Designing a minibinder against a bacterial acyl-CoA thioesterase

An exposed beta strand poses a particular chemical problem. Its backbone amides and carbonyls are content in water, so a binder must replace those hydrogen bonds with well-aligned ones of its own while also covering the greasy side chains nearby. Our target, a bacterial acyl-CoA thioesterase of the YbgC/FadM family, offers such a strand beside a patch of aromatic rings.

Target sequence: MPNKYKYYSPVRVRYVETDAQGHVFFGHYYTYFDIAMMDYMQAIGYSYQDLLTDGMDLLYVESLCRHHAPAYYDEVLNVHTRIANIGDSSLTWEFSIHKEASHQLVATGHIVVVNVDKDARRPMRVPDALRRAVKQYEK

Starting binder, 69 residues: RRAEIDARYREFAEEGRRRGRVRIELEYEEDEDGNVTFFELLVSGDVEAALELDELGDRAEWELLRALS

A model of the two together, with the target as the first chain:
Amino acid sequence: MPNKYKYYSPVRVRYVETDAQGHVFFGHYYTYFDIAMMDYMQAIGYSYQDLLTDGMDLLYVESLCRHHAPAYYDEVLNVHTRIANIGDSSLTWEFSIHKEASHQLVATGHIVVVNVDKDARRPMRVPDALRRAVKQYEK
Amino acid sequence: RRAEIDARYREFAEEGRRRGRVRIELEYEEDEDGNVTFFELLVSGDVEAALELDELGDRAEWELLRALS
């Protein structure tokens, strides 16, 4: 298990998320990444809602998803998440998904977002409050 | 199964190229029965490409991910 992650979101696989063979439809790895990103921001004290209230939004510019092993209905997945890098207007999120019971690696990936003005949809500097929250959490 | 995955990948990658600055790269492995045992999917662009992808890429990407599953 990678030691670089301090945070994870437990997610129980729902039946609707599985295909006829009982394993998670791979599109839902992005759902799980999204859940973990929002939970992480909440936990560090600068939520996605705070960002929206401050007049900004996050625009996805890159995603990488790797499938390593299937997950099945009713299993609990620990979605490990961190902000690995903060640029001027960008944030790089990294993910590692493991089964709670066995610790088996299910999926990994990263997402790069650009912070934008909510209305103009133009890049904006990542807020200092968010930078401080991440730095304090990840230290 | 491979033929369907490859067709969906080509469709998705072509949509990305038509939008200019979107790069879409897929690598995958199958077992003897044709089940996908590994994949790596990269979708990468800039802000302008991302705005266009929000309008278009969901369908083609979804079809590819379904073919892999």

All structures here are computed, and every gain, loss or tie is likewise an estimate from computation rather than a measurement.

The binder's second strand pairs with the target's strand through backbone hydrogen bonds to target Val61, Ser63, Cys65 and His67. The following loop and second helix cover target Leu59 and reach across to target Phe25, Phe26 and Tyr30. Each round makes changes to the current lead, the best binder so far, beginning with the starting design.

Round 1 is Ala50Gly + Glu61Pro, both in the second helix. Ala50 rests against target Leu59 and Val61, and Glu61 grazes target Tyr30. The predicted interaction is far weaker than that of the current lead, so both changes are dropped. No reliable binding arrangement emerges. Glycine loosens helices and proline interrupts their hydrogen bonding, so either could be responsible.

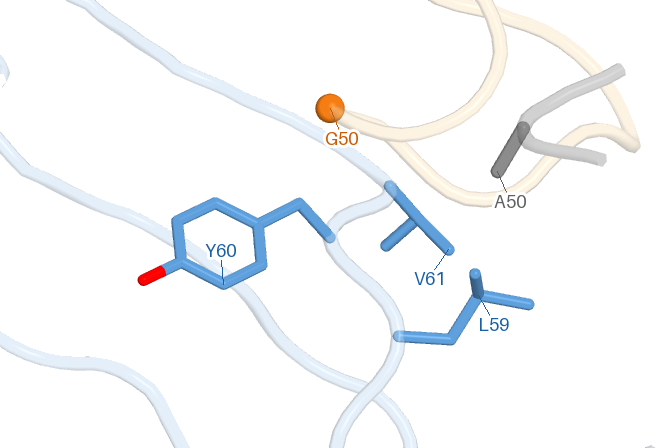
Ala50Gly near target Leu59, Tyr60 and Val61, with the variant laid onto the earlier pose, the old side chain gray, the new one orange and target residues blue. These views use one predicted model apiece and draw its polar contacts as dashes; the text follows the consensus of the predictions, so the two can differ.

Round 2 is Leu42Val + Leu65Val. On the pairing strand, Leu42 lies against target Glu62 and Leu64, while helical Leu65 meets target Phe25, Gly27 and Tyr30. Predicted binding weakens sharply, and the lead stays. The model cannot place this variant with confidence. Valine is shorter than leucine and may fall short of either surface.

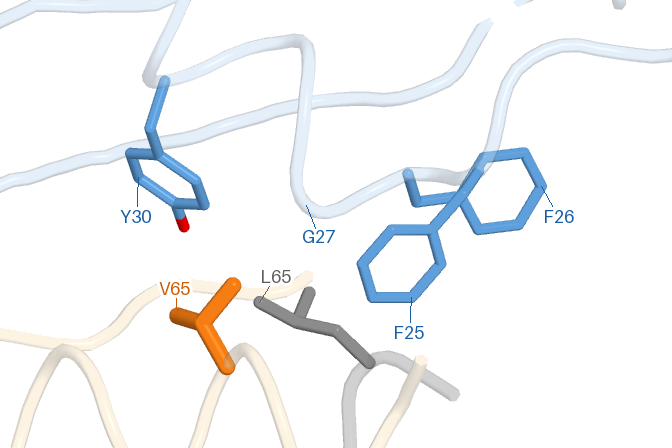
Leu65Val, laid onto the earlier pose, near target Phe25, Phe26, Gly27 and Tyr30.

Round 3 is Val36Ala + Ala50Thr. Val36, in the loop before the pairing strand, brushes target His67, and Ala50 sits against target Leu59 and Val61. The modelled complex appears far less stable, and the pair is discarded. Its geometry is uncertain, but a branched, polar threonine plausibly suits both the helix and this greasy spot poorly.

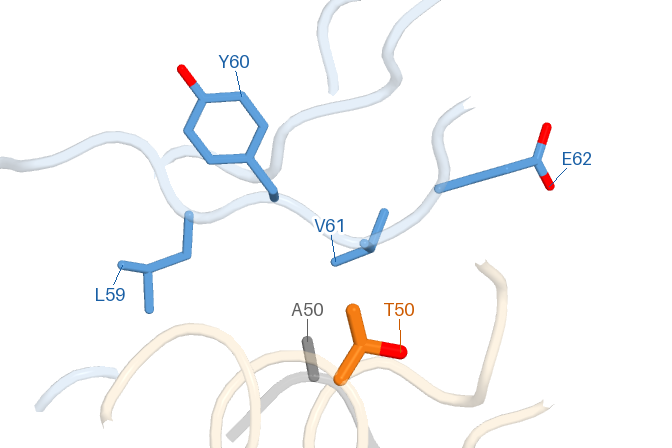
Ala50Thr beside target Leu59, Tyr60, Val61 and Glu62.

Round 4 is Val36Ala + Glu40Asp. Besides Val36's light touch on target His67, this involves Glu40, which lies along target Leu64 and forms a salt bridge with target Arg66. The computed interaction is much weaker, and neither change is kept. No dependable pose results. Aspartate keeps the charge but may lack the reach, although Val36Ala, shared with the previous round, is also suspect.

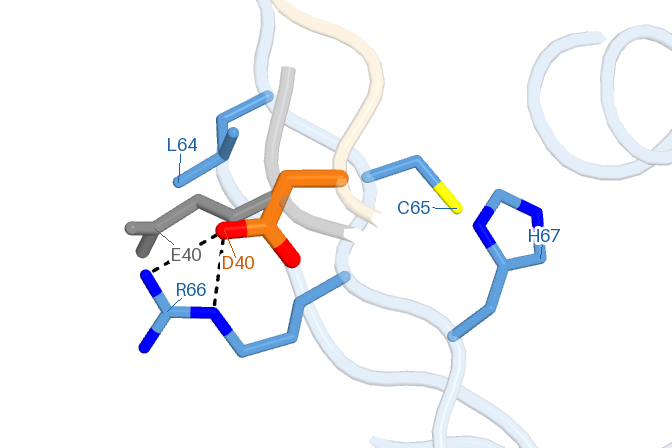
Glu40Asp with target Leu64, Cys65, Arg66 and His67.

Round 5 is Leu41Met + Asp54Ala. Leu41 hydrogen bonds backbone to backbone with target Cys65, and Asp54, in the second helix, has no lasting target contact. Predicted binding weakens greatly, leaving the lead unchanged. The variant finds no convincing placement. Methionine can make the same backbone bond, so the old contacts do not explain the loss.

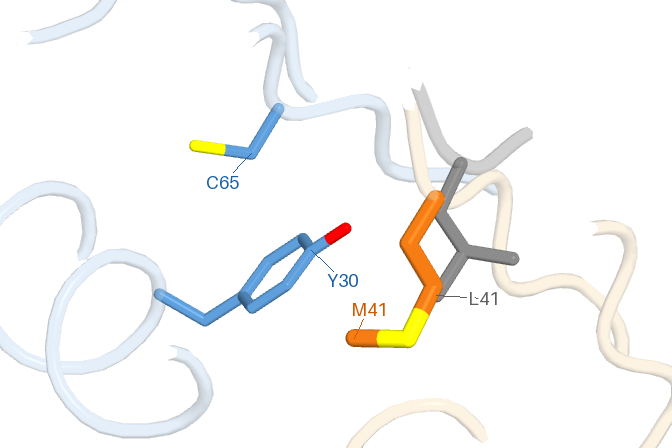
Leu41Met near target Tyr30 and Cys65.

Round 6 is Val36His + Trp62Arg. Val36 skims target His67, and Trp62, in the second helix, leans on target Phe25. The modelled complex looks much less stable, so both are set aside. With no trustworthy pose, we cannot say whether the bulkier loop residue or the new positive charge is at fault.

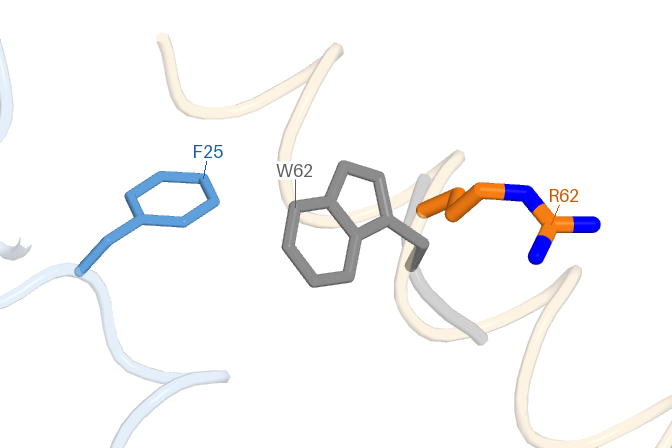
Trp62Arg beside target Phe25.

Round 7 is Leu51Pro + Leu65Tyr, both in the second helix. Leu51 covers target Leu59, and Leu65 meets target Phe25, Gly27 and Tyr30. The predicted interaction is far weaker, and the lead stands. Pro51 leaves the target, while Tyr65 hydrogen bonds to target Asp19 and lies against target Phe25 and Phe26. Contacts shift elsewhere too, with binder Phe39 losing target Cys65. Proline and the larger ring may together displace the helix, at a cost the new hydrogen bond does not repay.

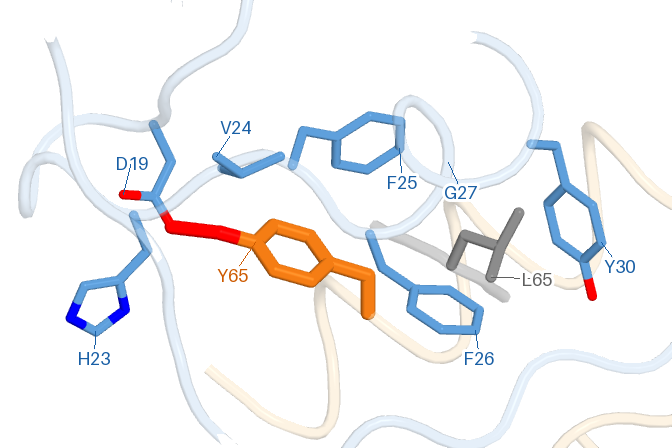
Leu65Tyr among target Asp19, His23, Val24, Phe25, Phe26, Gly27 and Tyr30.

Round 8 is Phe38Tyr + Leu51Lys. Phe38, on the pairing strand, rests on target His68, and Leu51 on target Leu59. Computed binding weakens severely, and neither change survives. The pose is unresolved. Putting a charge against a leucine seems the likelier problem, though the pair cannot establish that.

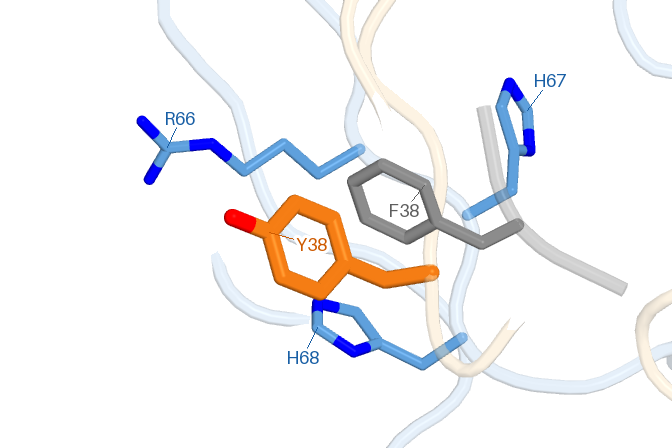
Phe38Tyr near target Arg66, His67 and His68.

Round 9 is Asp54Glu + Glu61Gln. Asp54 makes no persistent contact, and Glu61 only grazes target Tyr30. The modelled complex appears more stable, and this variant becomes the current lead. Glu54 forms a salt bridge with target Arg121, while Gln61 still just brushes target Tyr30. The extra methylene probably brings the carboxylate within reach, but removing the charge at binder position 61 could also contribute.

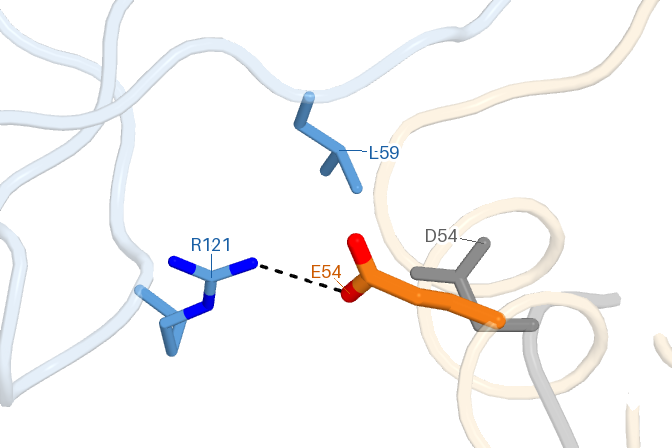
Asp54Glu with target Leu59 and Arg121.

Round 10 is Arg8Leu + Val43Ile. Arg8, in the first helix, does not engage the target, and Val43 makes a backbone hydrogen bond with target Ser63. The predicted interaction is stronger, and both changes carry forward. Leu8 stays off the interface and Ile43 keeps the bond. Elsewhere, binder Leu53 gains target Val61, Gln61 settles against target Tyr30, and Leu65 gains target Phe26. Binder Val47 and Ala50 release target Leu59, and Ala50 also leaves target Val61. Altered packing within the binder may have reseated the second helix.

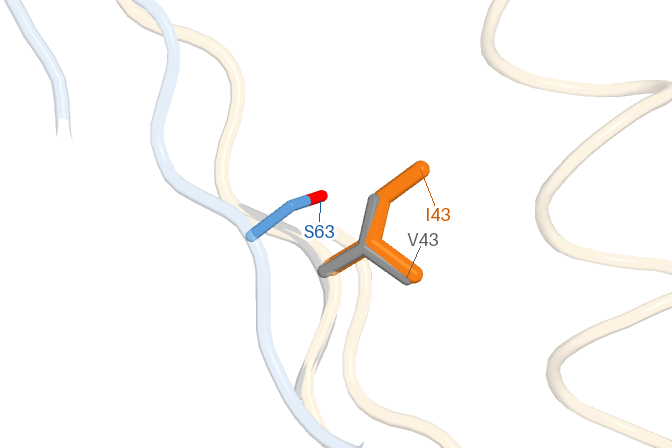
Val43Ile beside target Ser63.

Round 11 is Glu30Leu + Trp62Asp. Glu30, on the first strand, has no regular target contact, and Trp62 leans on target Phe25. Predicted binding improves, giving a new current lead. Leu30 stays clear of the target, and Asp62 scarcely reaches target Phe25. These contacts do not explain the gain, but they suggest the tryptophan is dispensable here.

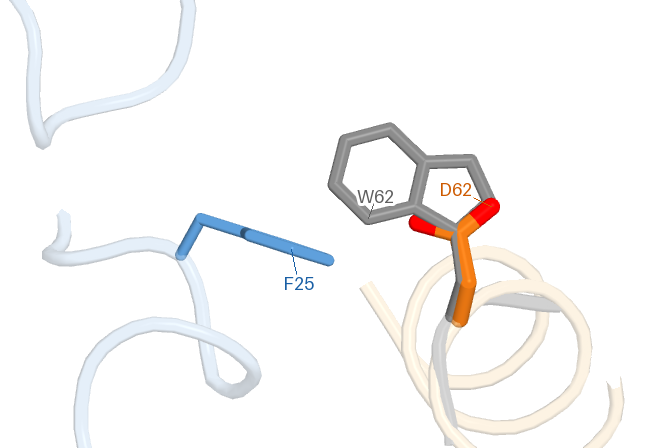
Trp62Asp beside target Phe25.

Round 12 is Leu41Met + Leu68Ser. Leu41 pairs with the backbone of target Cys65, and Leu68, at the end of the second helix, covers target Phe26. The modelled complex appears far less stable, and the lead is retained. No credible pose is found. Serine would offer the ring little cover, but Leu41Met has now appeared in two steep losses and may share the blame.

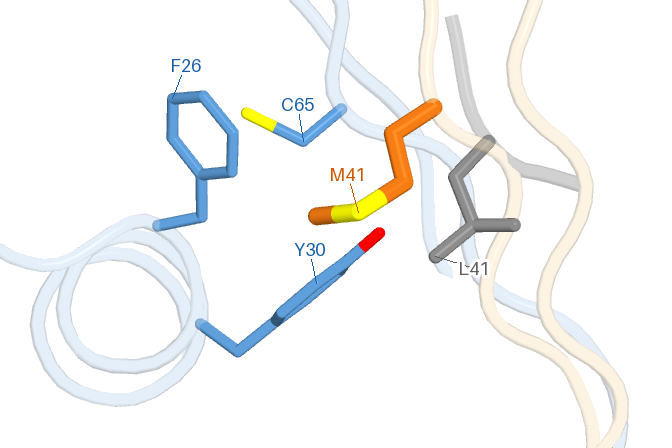
Leu41Met near target Phe26, Tyr30 and Cys65.

Round 13 is Glu11Ala + Leu53Asn. Glu11, in the first helix, is off the interface, while Leu53, in the second, touches target Val61. The computed interaction is much weaker, so both are rejected. Neither new residue holds a target contact. Binder Val36, Phe39 and Gln61 also lose target Phe26, Tyr29 and Tyr30, respectively. Polar asparagine probably gives up a hydrophobic support that helps seat the whole binder.

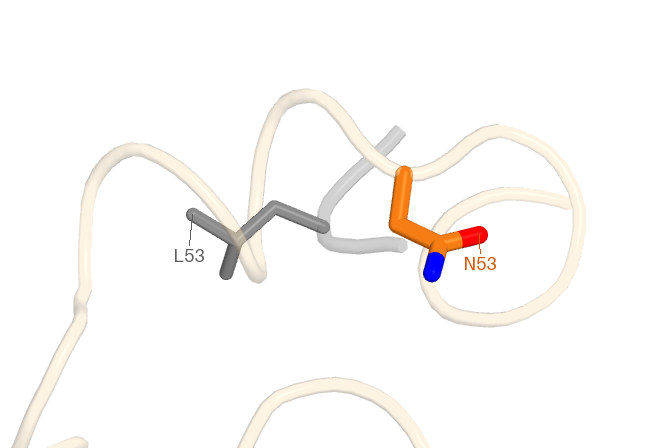
Leu53Asn, with the old binder laid onto the new pose and no target residue close enough to draw.

Round 14 is Phe38Tyr + Ser69Ala. Phe38 rests on target His68, and the terminal Ser69 now only skims target Phe25 and Phe26. Predicted binding holds about steady, and the lead is not replaced. Tyr38 keeps the histidine contact and Ala69 meets target Phe25, while binder Phe39 loses target Tyr29. Either ring seems acceptable, which points toward Leu51Lys in round 8, although the background has since changed.

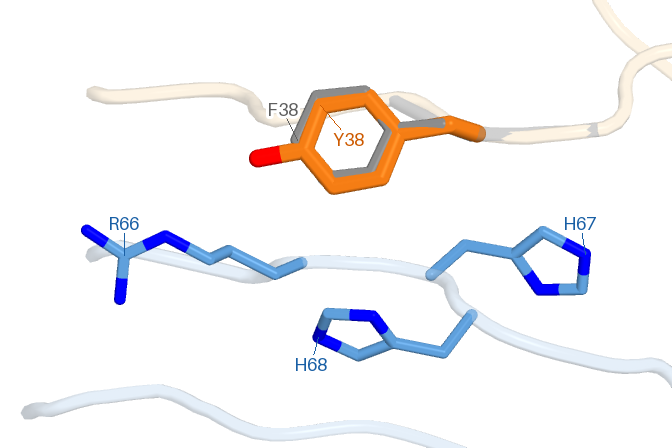
Phe38Tyr alongside target Arg66, His67 and His68.

Round 15 is Ile43Val + Gln61Glu, restoring two starting residues. Ile43 bonds to the backbone of target Ser63, and Gln61 lies against target Tyr30. The modelled complex appears about as stable as the current lead, which remains in place. Both contacts persist, and Glu61 adds a hydrogen bond to target Ser63. This hints that Asp54Glu and Arg8Leu mattered more than their partners, though the two reversions could be offsetting each other.

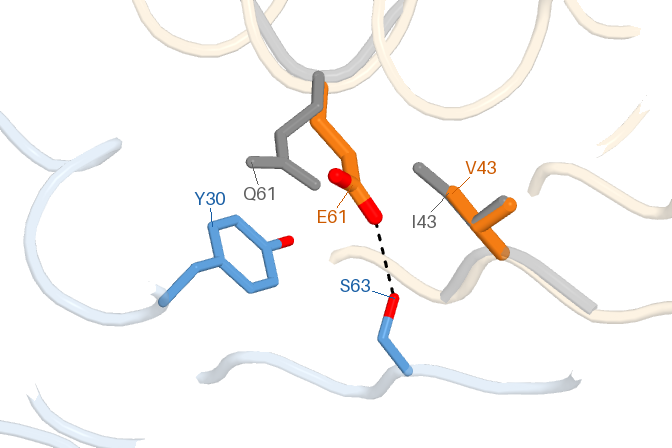
Ile43Val and Gln61Glu with target Tyr30 and Ser63.

Round 16 is Phe39Thr + Gln61Phe. Phe39, on the pairing strand, nestles among target Phe26, Tyr29, Cys65 and His67, and Gln61 touches target Tyr30. The predicted interaction is far weaker, and both changes are dropped. Thr39 keeps target Phe26 and the backbone bond to target His67, even adding another hydrogen bond to that residue, but loses target Tyr29 and Cys65. Phe61 stays against target Tyr30, while binder Leu65 loses that ring. Most likely threonine underfills the aromatic pocket, and the new phenylalanine may also crowd the helix.

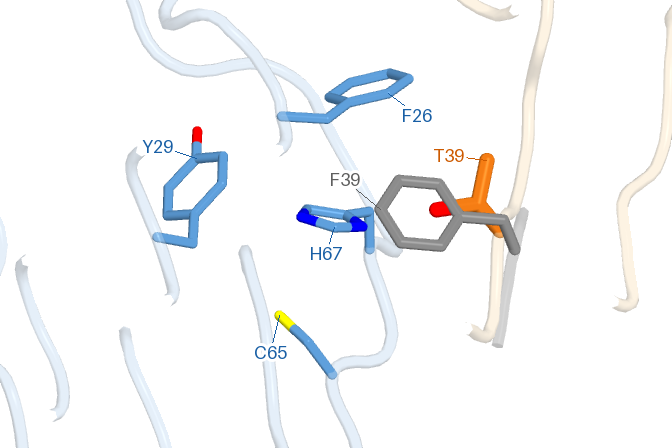
Phe39Thr among target Phe26, Tyr29, Cys65 and His67.

Round 17 is Phe38Ser + Val47Leu. Phe38 covers target His68, and Val47, in the loop after the pairing strand, fits against target Val114 and Pro123. Computed binding weakens greatly, so the lead holds. Ser38 only brushes target Arg66 and His67, Leu47 now meets target Tyr30, and binder Phe39 loses target Tyr29 and Cys65. The binder appears to have shifted, perhaps because both ends of its strand lose their fit.

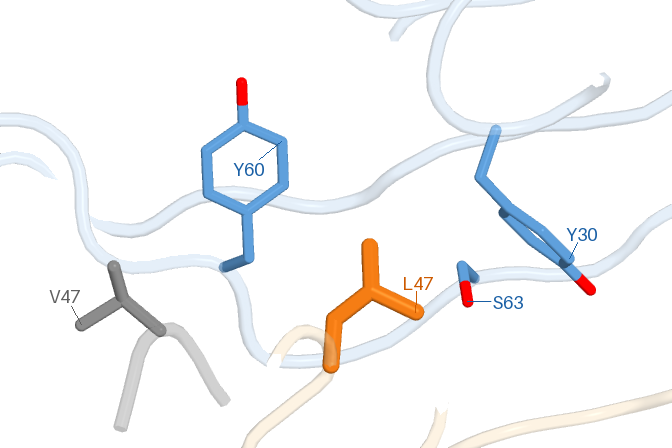
Val47Leu with target Tyr30, Tyr60 and Ser63, the old binder laid onto the new pose.

Round 18 is Gly45Gln + Val47Ile. In the same loop, Gly45 hydrogen bonds to the backbone of target Val61, and Val47 contacts target Val114 and Pro123. The modelled complex appears far less stable, and neither change is adopted. Its arrangement is uncertain. The turn may need glycine's flexibility, or the site may lack room for larger side chains.

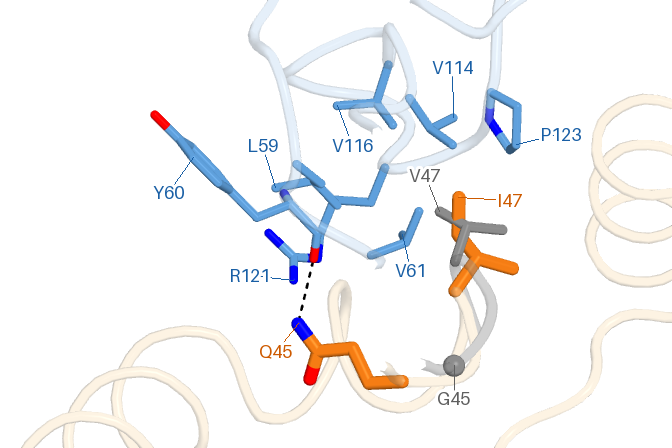
Gly45Gln and Val47Ile near target Leu59, Tyr60, Val61, Val114, Val116, Arg121 and Pro123.

The best design overall is the lead from round 11, carrying Arg8Leu + Glu30Leu + Val43Ile + Asp54Glu + Glu61Gln + Trp62Asp. It is predicted to bind far better than the starting design, with a confidently modelled interface.

Final binder: RRAEIDALYREFAEEGRRRGRVRIELEYELDEDGNVTFFELLISGDVEAALELEELGDRAQDELLRALS

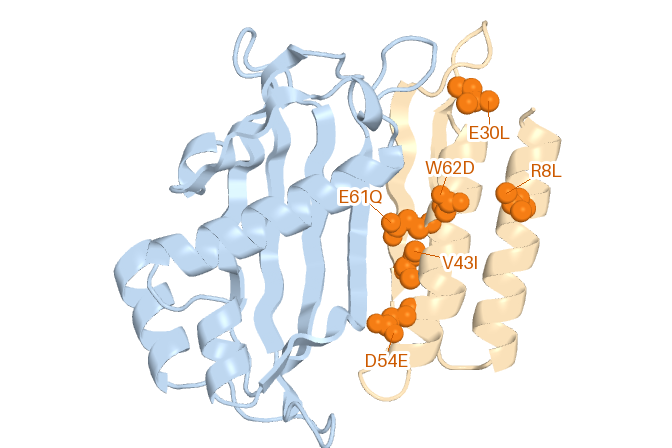
The whole final complex, with the target pale blue, the binder pale orange and the side chains that differ from the start as orange spheres.

What does this target want? The predictions favor an intact strand pairing, with binder positions 39, 41, 43 and 45 bonding to the backbone of target His67, Cys65, Ser63 and Val61. Along that strand they favor an aromatic ring at 38 against target His68, phenylalanine at 39 in the aromatic pocket, glutamate at 40 for target Arg66, leucines at 41 and 42, and valine or isoleucine at 43. The flanking loops fare best with Val36 against target Phe26, Gly45 at the turn, and a compact Val47 against target Val114 and Pro123.

On the second helix, the predictions favor Leu53 against target Val61, and Leu65 and Leu68 over the target's aromatic patch. Position 61 accepts glutamine or glutamate, and position 62 does without a ring. Glutamate at 54 accompanies a gain, though its salt bridge to target Arg121 is not among the final model's firm contacts.

Because changes come in pairs, each preference is an inference. Taken together, the predictions argue against proline or glycine within the second helix, against enlarging the residues of the turn, and against trading well-fitted hydrophobic side chains for small or polar ones, even when a new hydrogen bond comes with the trade.